# Tuning a nanobody against methanesulfonate monooxygenase

The target is the methanesulfonate monooxygenase hydroxylase beta subunit from Methylosulfonomonas methylovora.

Target sequence: MDIQTEMTAPPLSGGLDPAQARDAADAVRNAIYRATILLDSQKWDEWLALCADNFVYDIKAWSPEINYDMTYLHGSRKDLEALIRLLPKHNTDHSPLTRHTTIYTVDVADEGATAKGVSAFIVFQHLLDGTNSHIDAGESRLFLVGKYYDTFRIENGQALFTSRETRLENRRLDKGSHWPI

Starting nanobody, numbered sequentially along the chain: QVQLQESGGGLVQPGSSLRLSCAASGFTFSDFDMHWVRQAPGKGPEWVSSISKTGDTINYATSVKGRFSISRDNPSKTLYLQMNSLRPEDSAVYYCAANQPFSLLGRHPPRFYRGQGTQVTVSS

Predicted starting complex, target first:
Amino acid sequence: MDIQTEMTAPPLSGGLDPAQARDAADAVRNAIYRATILLDSQKWDEWLALCADNFVYDIKAWSPEINYDMTYLHGSRKDLEALIRLLPKHNTDHSPLTRHTTIYTVDVADEGATAKGVSAFIVFQHLLDGTNSHIDAGESRLFLVGKYYDTFRIENGQALFTSRETRLENRRLDKGSHWPI
Amino acid sequence: QVQLQESGGGLVQPGSSLRLSCAASGFTFSDFDMHWVRQAPGKGPEWVSSISKTGDTINYATSVKGRFSISRDNPSKTLYLQMNSLRPEDSAVYYCAANQPFSLLGRHPPRFYRGQGTQVTVSS
């Protein structure tokens, strides 16, 4: 993360005027925040509508034990569509999730046609009932912590995800980690 | 009961070849990505190579690319590392490691296993 980028907005390249650059960056920020709402609300079709046809999705974590990345999930848009159709059949944990996303940087490129976003996220899981003891009912616990490394294509004033690389800091995924992150 | 048992190490001269094997048991081998990691005395672990559960994706550390070849045989539950043109700096204990990718349909935590290692010593 480049702290200078957060303190001062660098000029965008390619002769894009400041208003167009600002509009492109806003479209990216809107897409990231919209994705947060849609994922927490389990509105999968609406979430996929924010993704380009060539969207690629990764979940990774660093492994000090092997000094290399562990890949937890790699999939195309088509792979995610298939997964989403299976979720109602196979998901056994209905605990609600709350995701907090902080956008660190948005970098617009290719004269406003593409962009990259870096954001941090924290996900809480809320244990409401059913499969837990009454002592656990009502507990909210830390579920996931990490960063999103996102790429976008910008069309007609809208940012579409072309990739999301999710990097988890908490390497152990608890029971019920079936959902797109 | 999970076991990863490495074999094939030894003392060899520079320029020699060795083939390491790692026999796996106690888990579904074809569900795991596999790795070779080496550790020389007084140093931290150094990643050597990885192969995906299906064998479709293979990666090498820059220091071994072109000299080492990773492979797996899922029916026999065995991981291999062919090491050619060995150098003294390749001397290390070589470990086999396995990690299970996130399963969106499964109900298990991510899993990581490492074997006991096999010594490779390259000296004249």
């Amino acid at each position: 993360m480049d702290i200078q980028t957060e303190m001062t907005a660098p000029p965008l390249s390619g002769g894009l005027d400041p208003a167009q650059a600002r509009d492109a960056a806003d479209a990216v920020r809107n897409a990231i925040y919209r994705a947060t709402i849609l994922l927490d609300s389990q509105k999968w079709d609406e979430w996929l509508a924010l993704c380009a046809d060539n969207f690629v999705y990764d979940i990774k974590a660093w492994s000090p034990e092997i000094n290399y990345d562990m890949t937890y999930l790699h999939g195309s848009r088509k792979d995610l569509e298939a997964l989403i159709r299976l979720l109602p059949k196979h998901n056994t944990d209905h605990s609600p999730l709350t995701r907090h996303t902080t956008i660190y940087t948005v970098d617009v490129a290719d004269e406003g046609a593409t962009a990259k976003g870096v954001s941090a996220f924290i996900v809480f899981q809320h244990l409401l009932d059913g499969t837990n003891s009454h002592i656990d009912a009502g507990e909210s616990r830390l579920f996931l912590v990490g960063k999103y490394y996102d790429t976008f294509r910008i069309e007609n004033g809208q940012a579409l995800f072309t990739s999301r690389e999710t990097r988890l800091e908490n390497r152990r995924l608890d029971k019920g980690s079936h959902w797109p992150i | 009961q999970v076991q990863l048992q490495e074999s094939g190490g030894g003392l060899v001269q520079p320029g020699s070849s060795l083939r390491l094997s790692c026999a796996a048991s106690g888990f579904t081998f074809s569900d795991f990505d596999m790795h070779w990691v080496r550790q020389a005395p007084g140093k931290g672990p150094e990643w050597v190579s990885s192969i995906s559960k299906t064998g479709d994706t293979i990666n090498y550390a820059t220091s071994v690319k072109g000299r080492f070849s990773i492979s797996r045989d899922n029916p026999s539950k065995t991981l291999y590392l062919q090491m050619n043109s060995l150098r003294p700096e390749d001397s290390a204990v070589y470990y086999c490691a396995a990690n299970q990718p996130f399963s969106l349909l499964g109900r298990h935590p991510p899993r990581f296993y490492r074997g006991q290692g096999t010594q490779v010593t390259v000296s004249s």

Every structure and binding effect described here is computed, with nothing measured in the lab.

## 1. F102Q

How does F102Q look for binding? Poor: predicted binding deteriorates. In the binder's CDR3 loop, Phe102 rests against target Tyr72, Leu173 and His178 and shares a backbone hydrogen bond with Tyr72. Glutamine keeps Leu173 and hydrogen-bonds to His178, but loses both Tyr72 interactions. A hydrophobic side chain may help hold the two backbones together. The starting design remains the baseline.

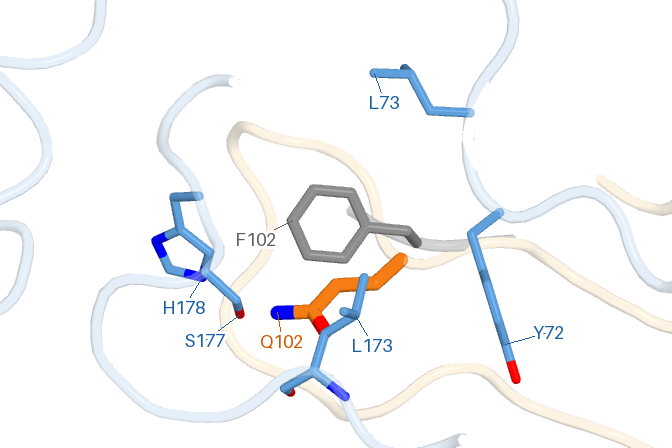
F102Q, with the old side chain gray, the new one orange, and target Tyr72, Leu173 and His178 blue. Dashes in these pictures mark polar contacts in a single prediction; the description keeps to bonds found in a majority of the models.

## 2. G106E

How does G106E measure up against the baseline? It probably performs slightly better. The backbone of CDR3's Gly106 hydrogen-bonds to target His178, whereas glutamate makes no lasting contact with the target. The contacts don't explain the gain, though replacing a flexible glycine might steady the loop. G106E joins the baseline.

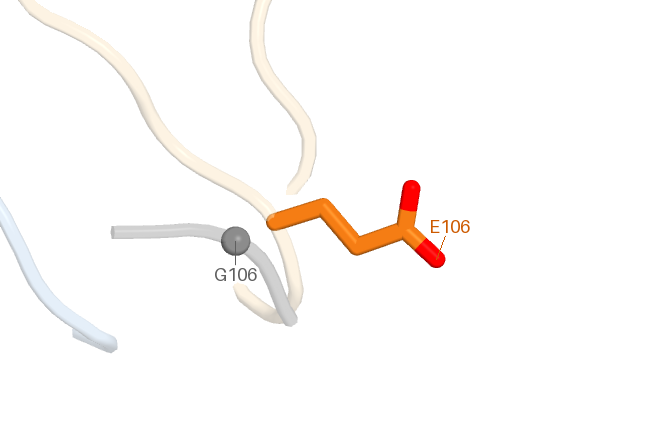
G106E, with no target residue near enough to draw.

## 3. N99L

Would N99L be expected to raise or lower binding? Lower it, most likely. Both asparagine and leucine touch target Met70 from this CDR3 position, but the nanobody shifts on the target. It picks up some packing elsewhere, while its Pro45 loses a backbone hydrogen bond to target Asn67 and its Leu105 leaves target His90. That rearrangement may be the cost, and Asn99 stays.

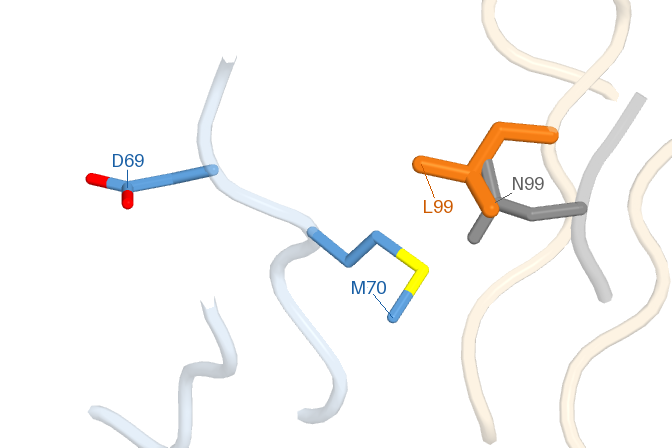
N99L beside target Asp69 and Met70.

## 4. N99K and P109W

Which binds more tightly, the variant with N99K and P109W or the baseline? The baseline is predicted to, by a wide margin. There, binder Asn99 sits against target Met70 and binder Pro109 only grazes target Leu173. The variant cannot be placed reliably, so its contacts are unknown. A charge beside methionine or a bulky ring in CDR3 could be responsible, and both replacements are dropped.

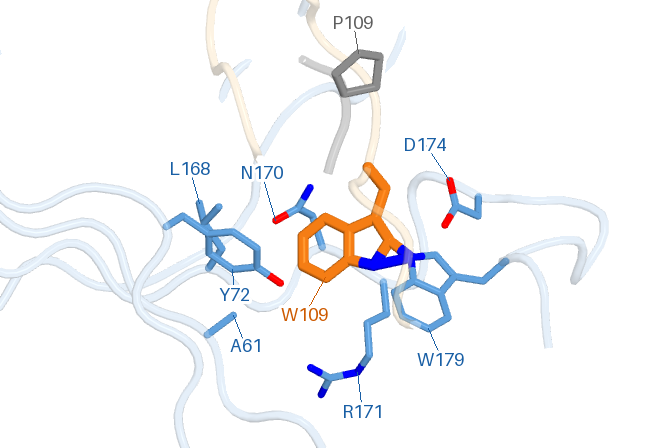
P109W, with the old binder overlaid on the new pose, near target Tyr72, Arg171, Asp174 and Trp179.

## 5. N99I

What is the expected outcome of N99I? Probably unchanged binding. Isoleucine keeps asparagine's contact with target Met70, while packing elsewhere is both gained and lost. Since the similarly greasy leucine fares worse, shape seems to matter here more than hydrophobicity. The baseline stands.

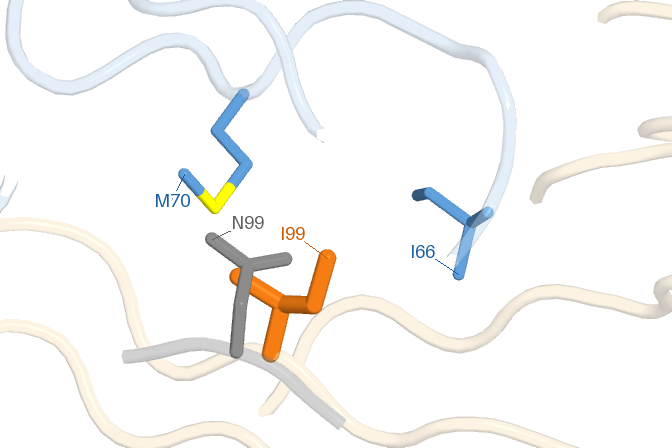
N99I beside target Ile66 and Met70.

## 6. N99F

How does N99F look for binding? Unremarkable, with predicted binding about the same. Phenylalanine touches target Met70, as asparagine does, and also reaches target Tyr72. An aromatic ring is a reasonable partner for both, yet the added contact brings no clear benefit, and Asn99 is retained.

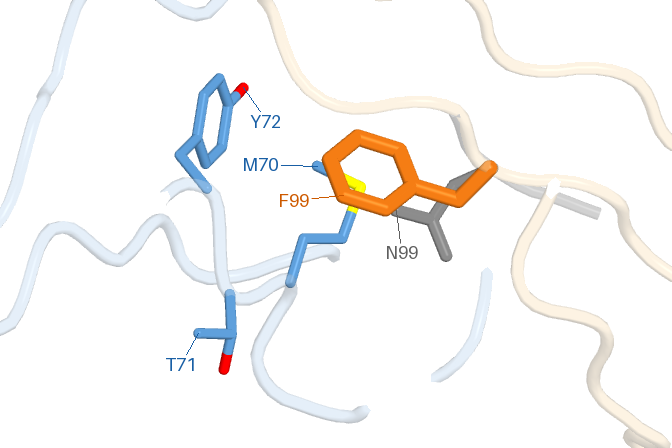
N99F with target Met70, Thr71 and Tyr72.

## 7. P101D

How does P101D compare with the baseline? It probably underperforms. Pro101 in CDR3 leans on target Tyr72, and aspartate touches both that residue and neighboring Thr71. Among other changes, binder Leu104 loses target Leu83. A negative charge may be unwelcome against this target strand, so the replacement is set aside.

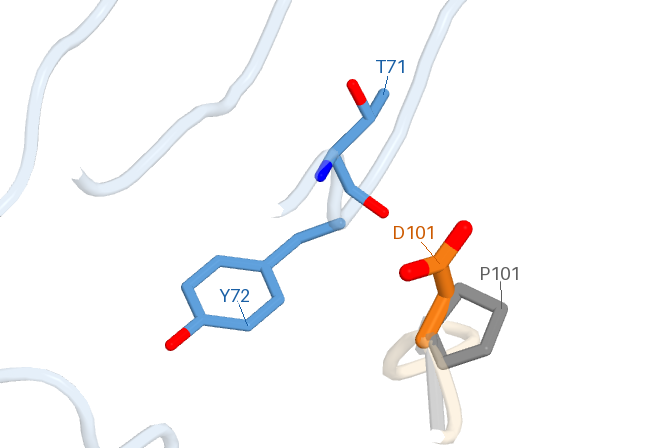
P101D beside target Thr71 and Tyr72.

## 8. I58T and F102L

Would I58T with F102L raise or lower binding? Neither, according to the prediction. Position 58 in CDR2 has no stable target contact before or after. At binder position 102, leucine preserves the backbone hydrogen bond with target Tyr72 and the packing against Tyr72 and Leu173, trading target Ile59 for His178. This suggests that a hydrophobic side chain suffices without a ring. The baseline is unchanged.

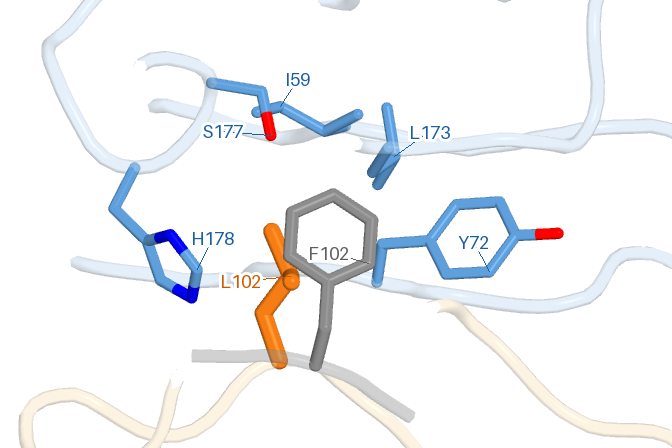
F102L among target Ile59, Tyr72, Leu173 and His178.

## 9. P101R and F102L

Which binds more tightly, the variant with P101R and F102L or the baseline? The variant, by a large predicted margin. Binder Arg101 lies against target Thr71, where proline touched Tyr72. Binder Leu102 gives up packing with target Ile59 and Tyr72 but keeps Leu173 and the Tyr72 backbone bond.

New hydrogen bonds link binder Asn99 to the backbone of target Thr71, and the backbone of binder Leu105 to target His178, hinting at a better-seated loop. F102L's neutral showing alongside I58T points toward arginine, but the pair may work together. Both join G106E in the baseline.

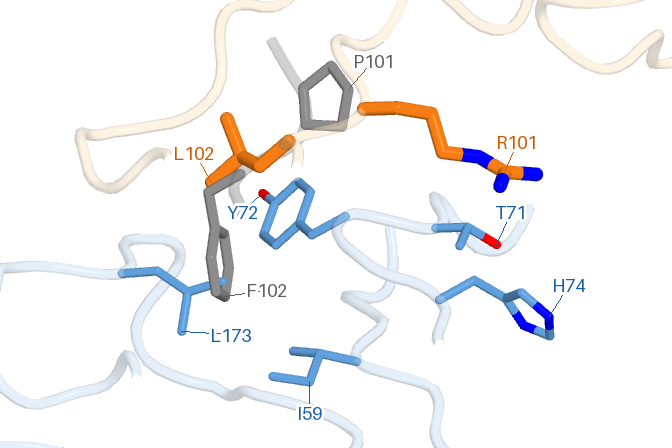
P101R and F102L with target Thr71, Tyr72, His74 and Leu173.

## 10. L104G

What should we expect from L104G? Probably no real change in binding. Leu104 in CDR3 nestles against target Leu73 and the helix residues Asp79 and Leu83, while glycine only brushes the surface. The contacts don't explain why losing this much hydrophobic packing is tolerated. Leu104 stays.

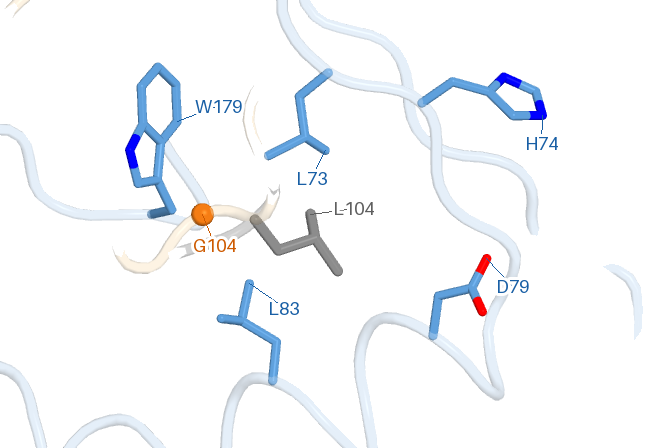
L104G near target Leu73, Asp79, Leu83 and Trp179.

## 11. R101H and R107F

How do R101H and R107F look together? Unfavorable, with weaker predicted binding. Binder His101 keeps target Thr71 and adds Leu73. Farther along CDR3, Arg107 lies across target Leu173, Asp174, Ser177 and His178, hydrogen-bonding to Ser177. Phenylalanine instead touches target Lys175 and His178, with a backbone hydrogen bond to the latter.

The Ser177 bonds disappear, as does the backbone bond between binder His108 and target Leu173. This largely polar target loop may suit arginine better, though either replacement could cause the decline. Neither is kept.

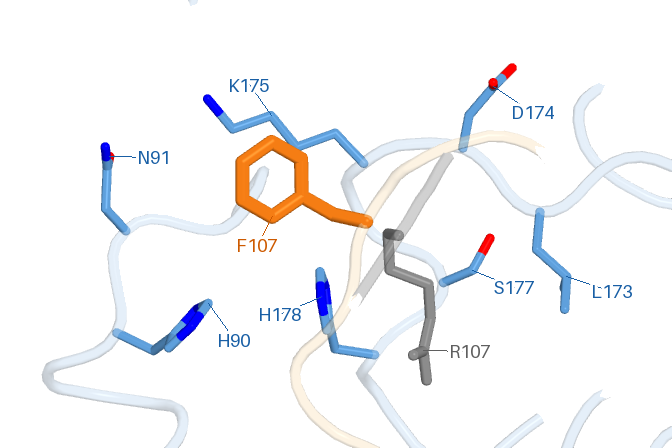
R107F with target Leu173, Asp174, Lys175, Ser177 and His178.

## 12. H35T

How does H35T fare against the baseline? It probably falls slightly short. Histidine and threonine both contact target Ile66 from CDR1, but the variant loses the hydrogen bond from binder Asn99 to target Thr71. His35 may help position CDR3, and it remains in place.

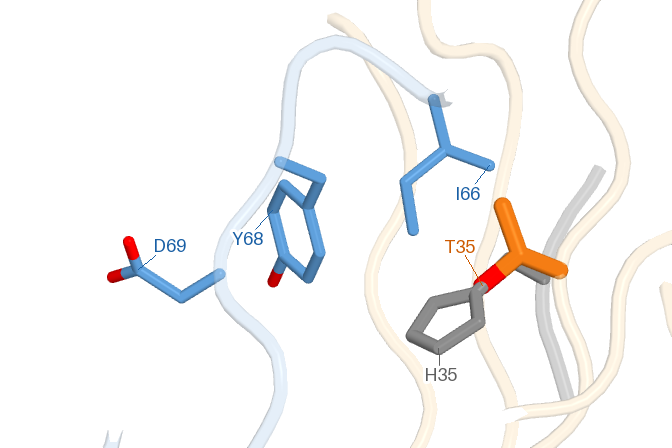
H35T near target Ile66, Tyr68 and Asp69.

## 13. P109H

Is P109H expected to raise or lower binding? Raise it slightly, most likely. In the current baseline, CDR3's Pro109 touches target Arg172. Histidine keeps that contact and adds target Arg171, while framework Pro45 picks up target Glu65. A flat, polar ring can lie comfortably against arginine, which may account for the gain. P109H is carried forward.

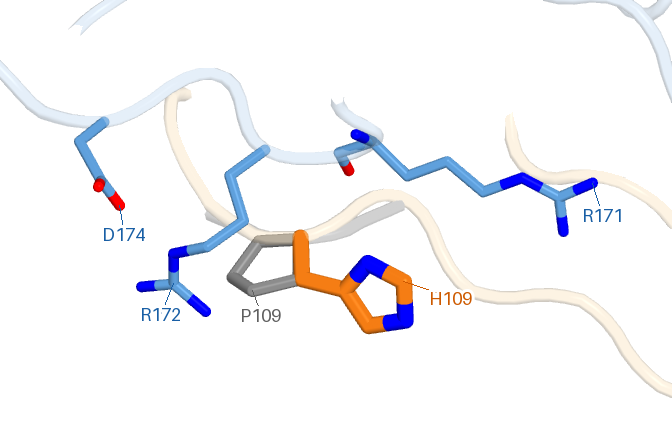
P109H beside target Arg171, Arg172 and Asp174.

## 14. R101Q

Which holds the target more tightly, the R101Q variant or the baseline? The prediction favors the baseline. Glutamine touches target Thr71 just as arginine does, though binder Leu105 loses target His90. With aspartate also faring poorly here, arginine's positive charge or length may matter, but no salt bridge appears to confirm a role for charge. Arg101 stays.

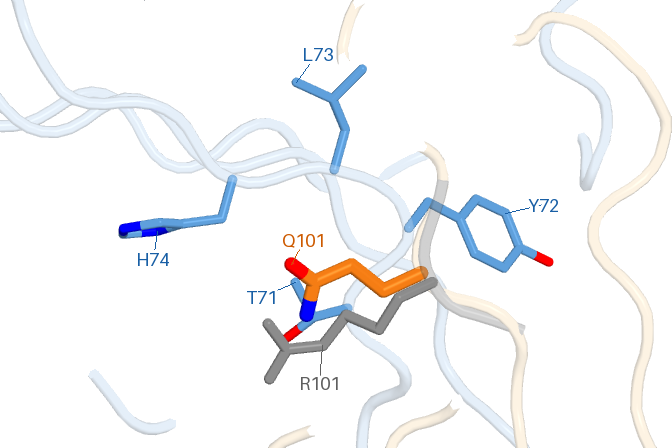
R101Q with target Thr71, Tyr72, Leu73 and His74.

## What this target wants from a binder

The best design carries P101R, F102L, G106E and P109H. It is predicted to bind far better than the starting nanobody, and its interface is modelled with confidence.

Final sequence: QVQLQESGGGLVQPGSSLRLSCAASGFTFSDFDMHWVRQAPGKGPEWVSSISKTGDTINYATSVKGRFSISRDNPSKTLYLQMNSLRPEDSAVYYCAANQRLSLLERHHPRFYRGQGTQVTVSS

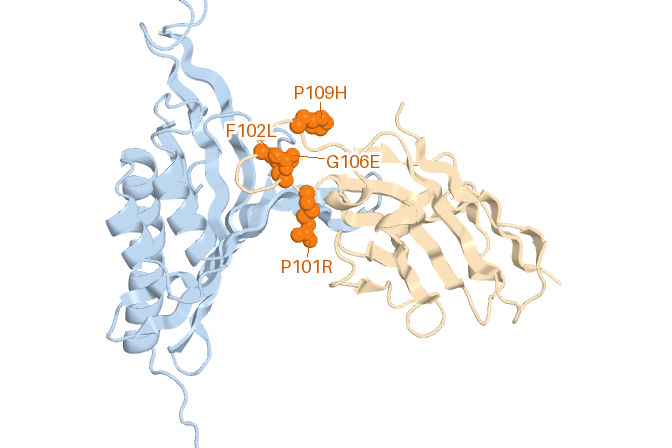
The final complex, with the target pale blue, the binder pale orange and the changed side chains as orange spheres.

The predictions favor a CDR3 that joins the target strand around Thr71 and Tyr72 to the target loop from Arg171 to His178. Along the strand, they prefer arginine at binder position 101 and a hydrophobic residue such as leucine at 102, with its backbone bonded to target Tyr72. Nothing tried at 99 beats asparagine, although isoleucine and phenylalanine match it in an earlier baseline.

Along the target loop, the favored design uses Arg107 and the backbone of His108 for hydrogen bonds. Histidine at binder position 109 adds a little, as does glutamate at 106 despite having no steady contact. Binder Leu104 and Leu105 cover the helical patch around target Leu83 and Leu86, though 104 tolerates glycine. Binder His35, Val37 and Phe112 surround target Ile66, with binder Trp47 against target Tyr68.

The predictions argue against glutamine at binder position 102, aspartate or glutamine at 101, leucine at 99 and, mildly, threonine at 35. They also disfavor R101H with R107F, and especially N99K with P109W. Extra contact alone is a poor guide: the largest predicted gain comes with new hydrogen bonds involving the backbone.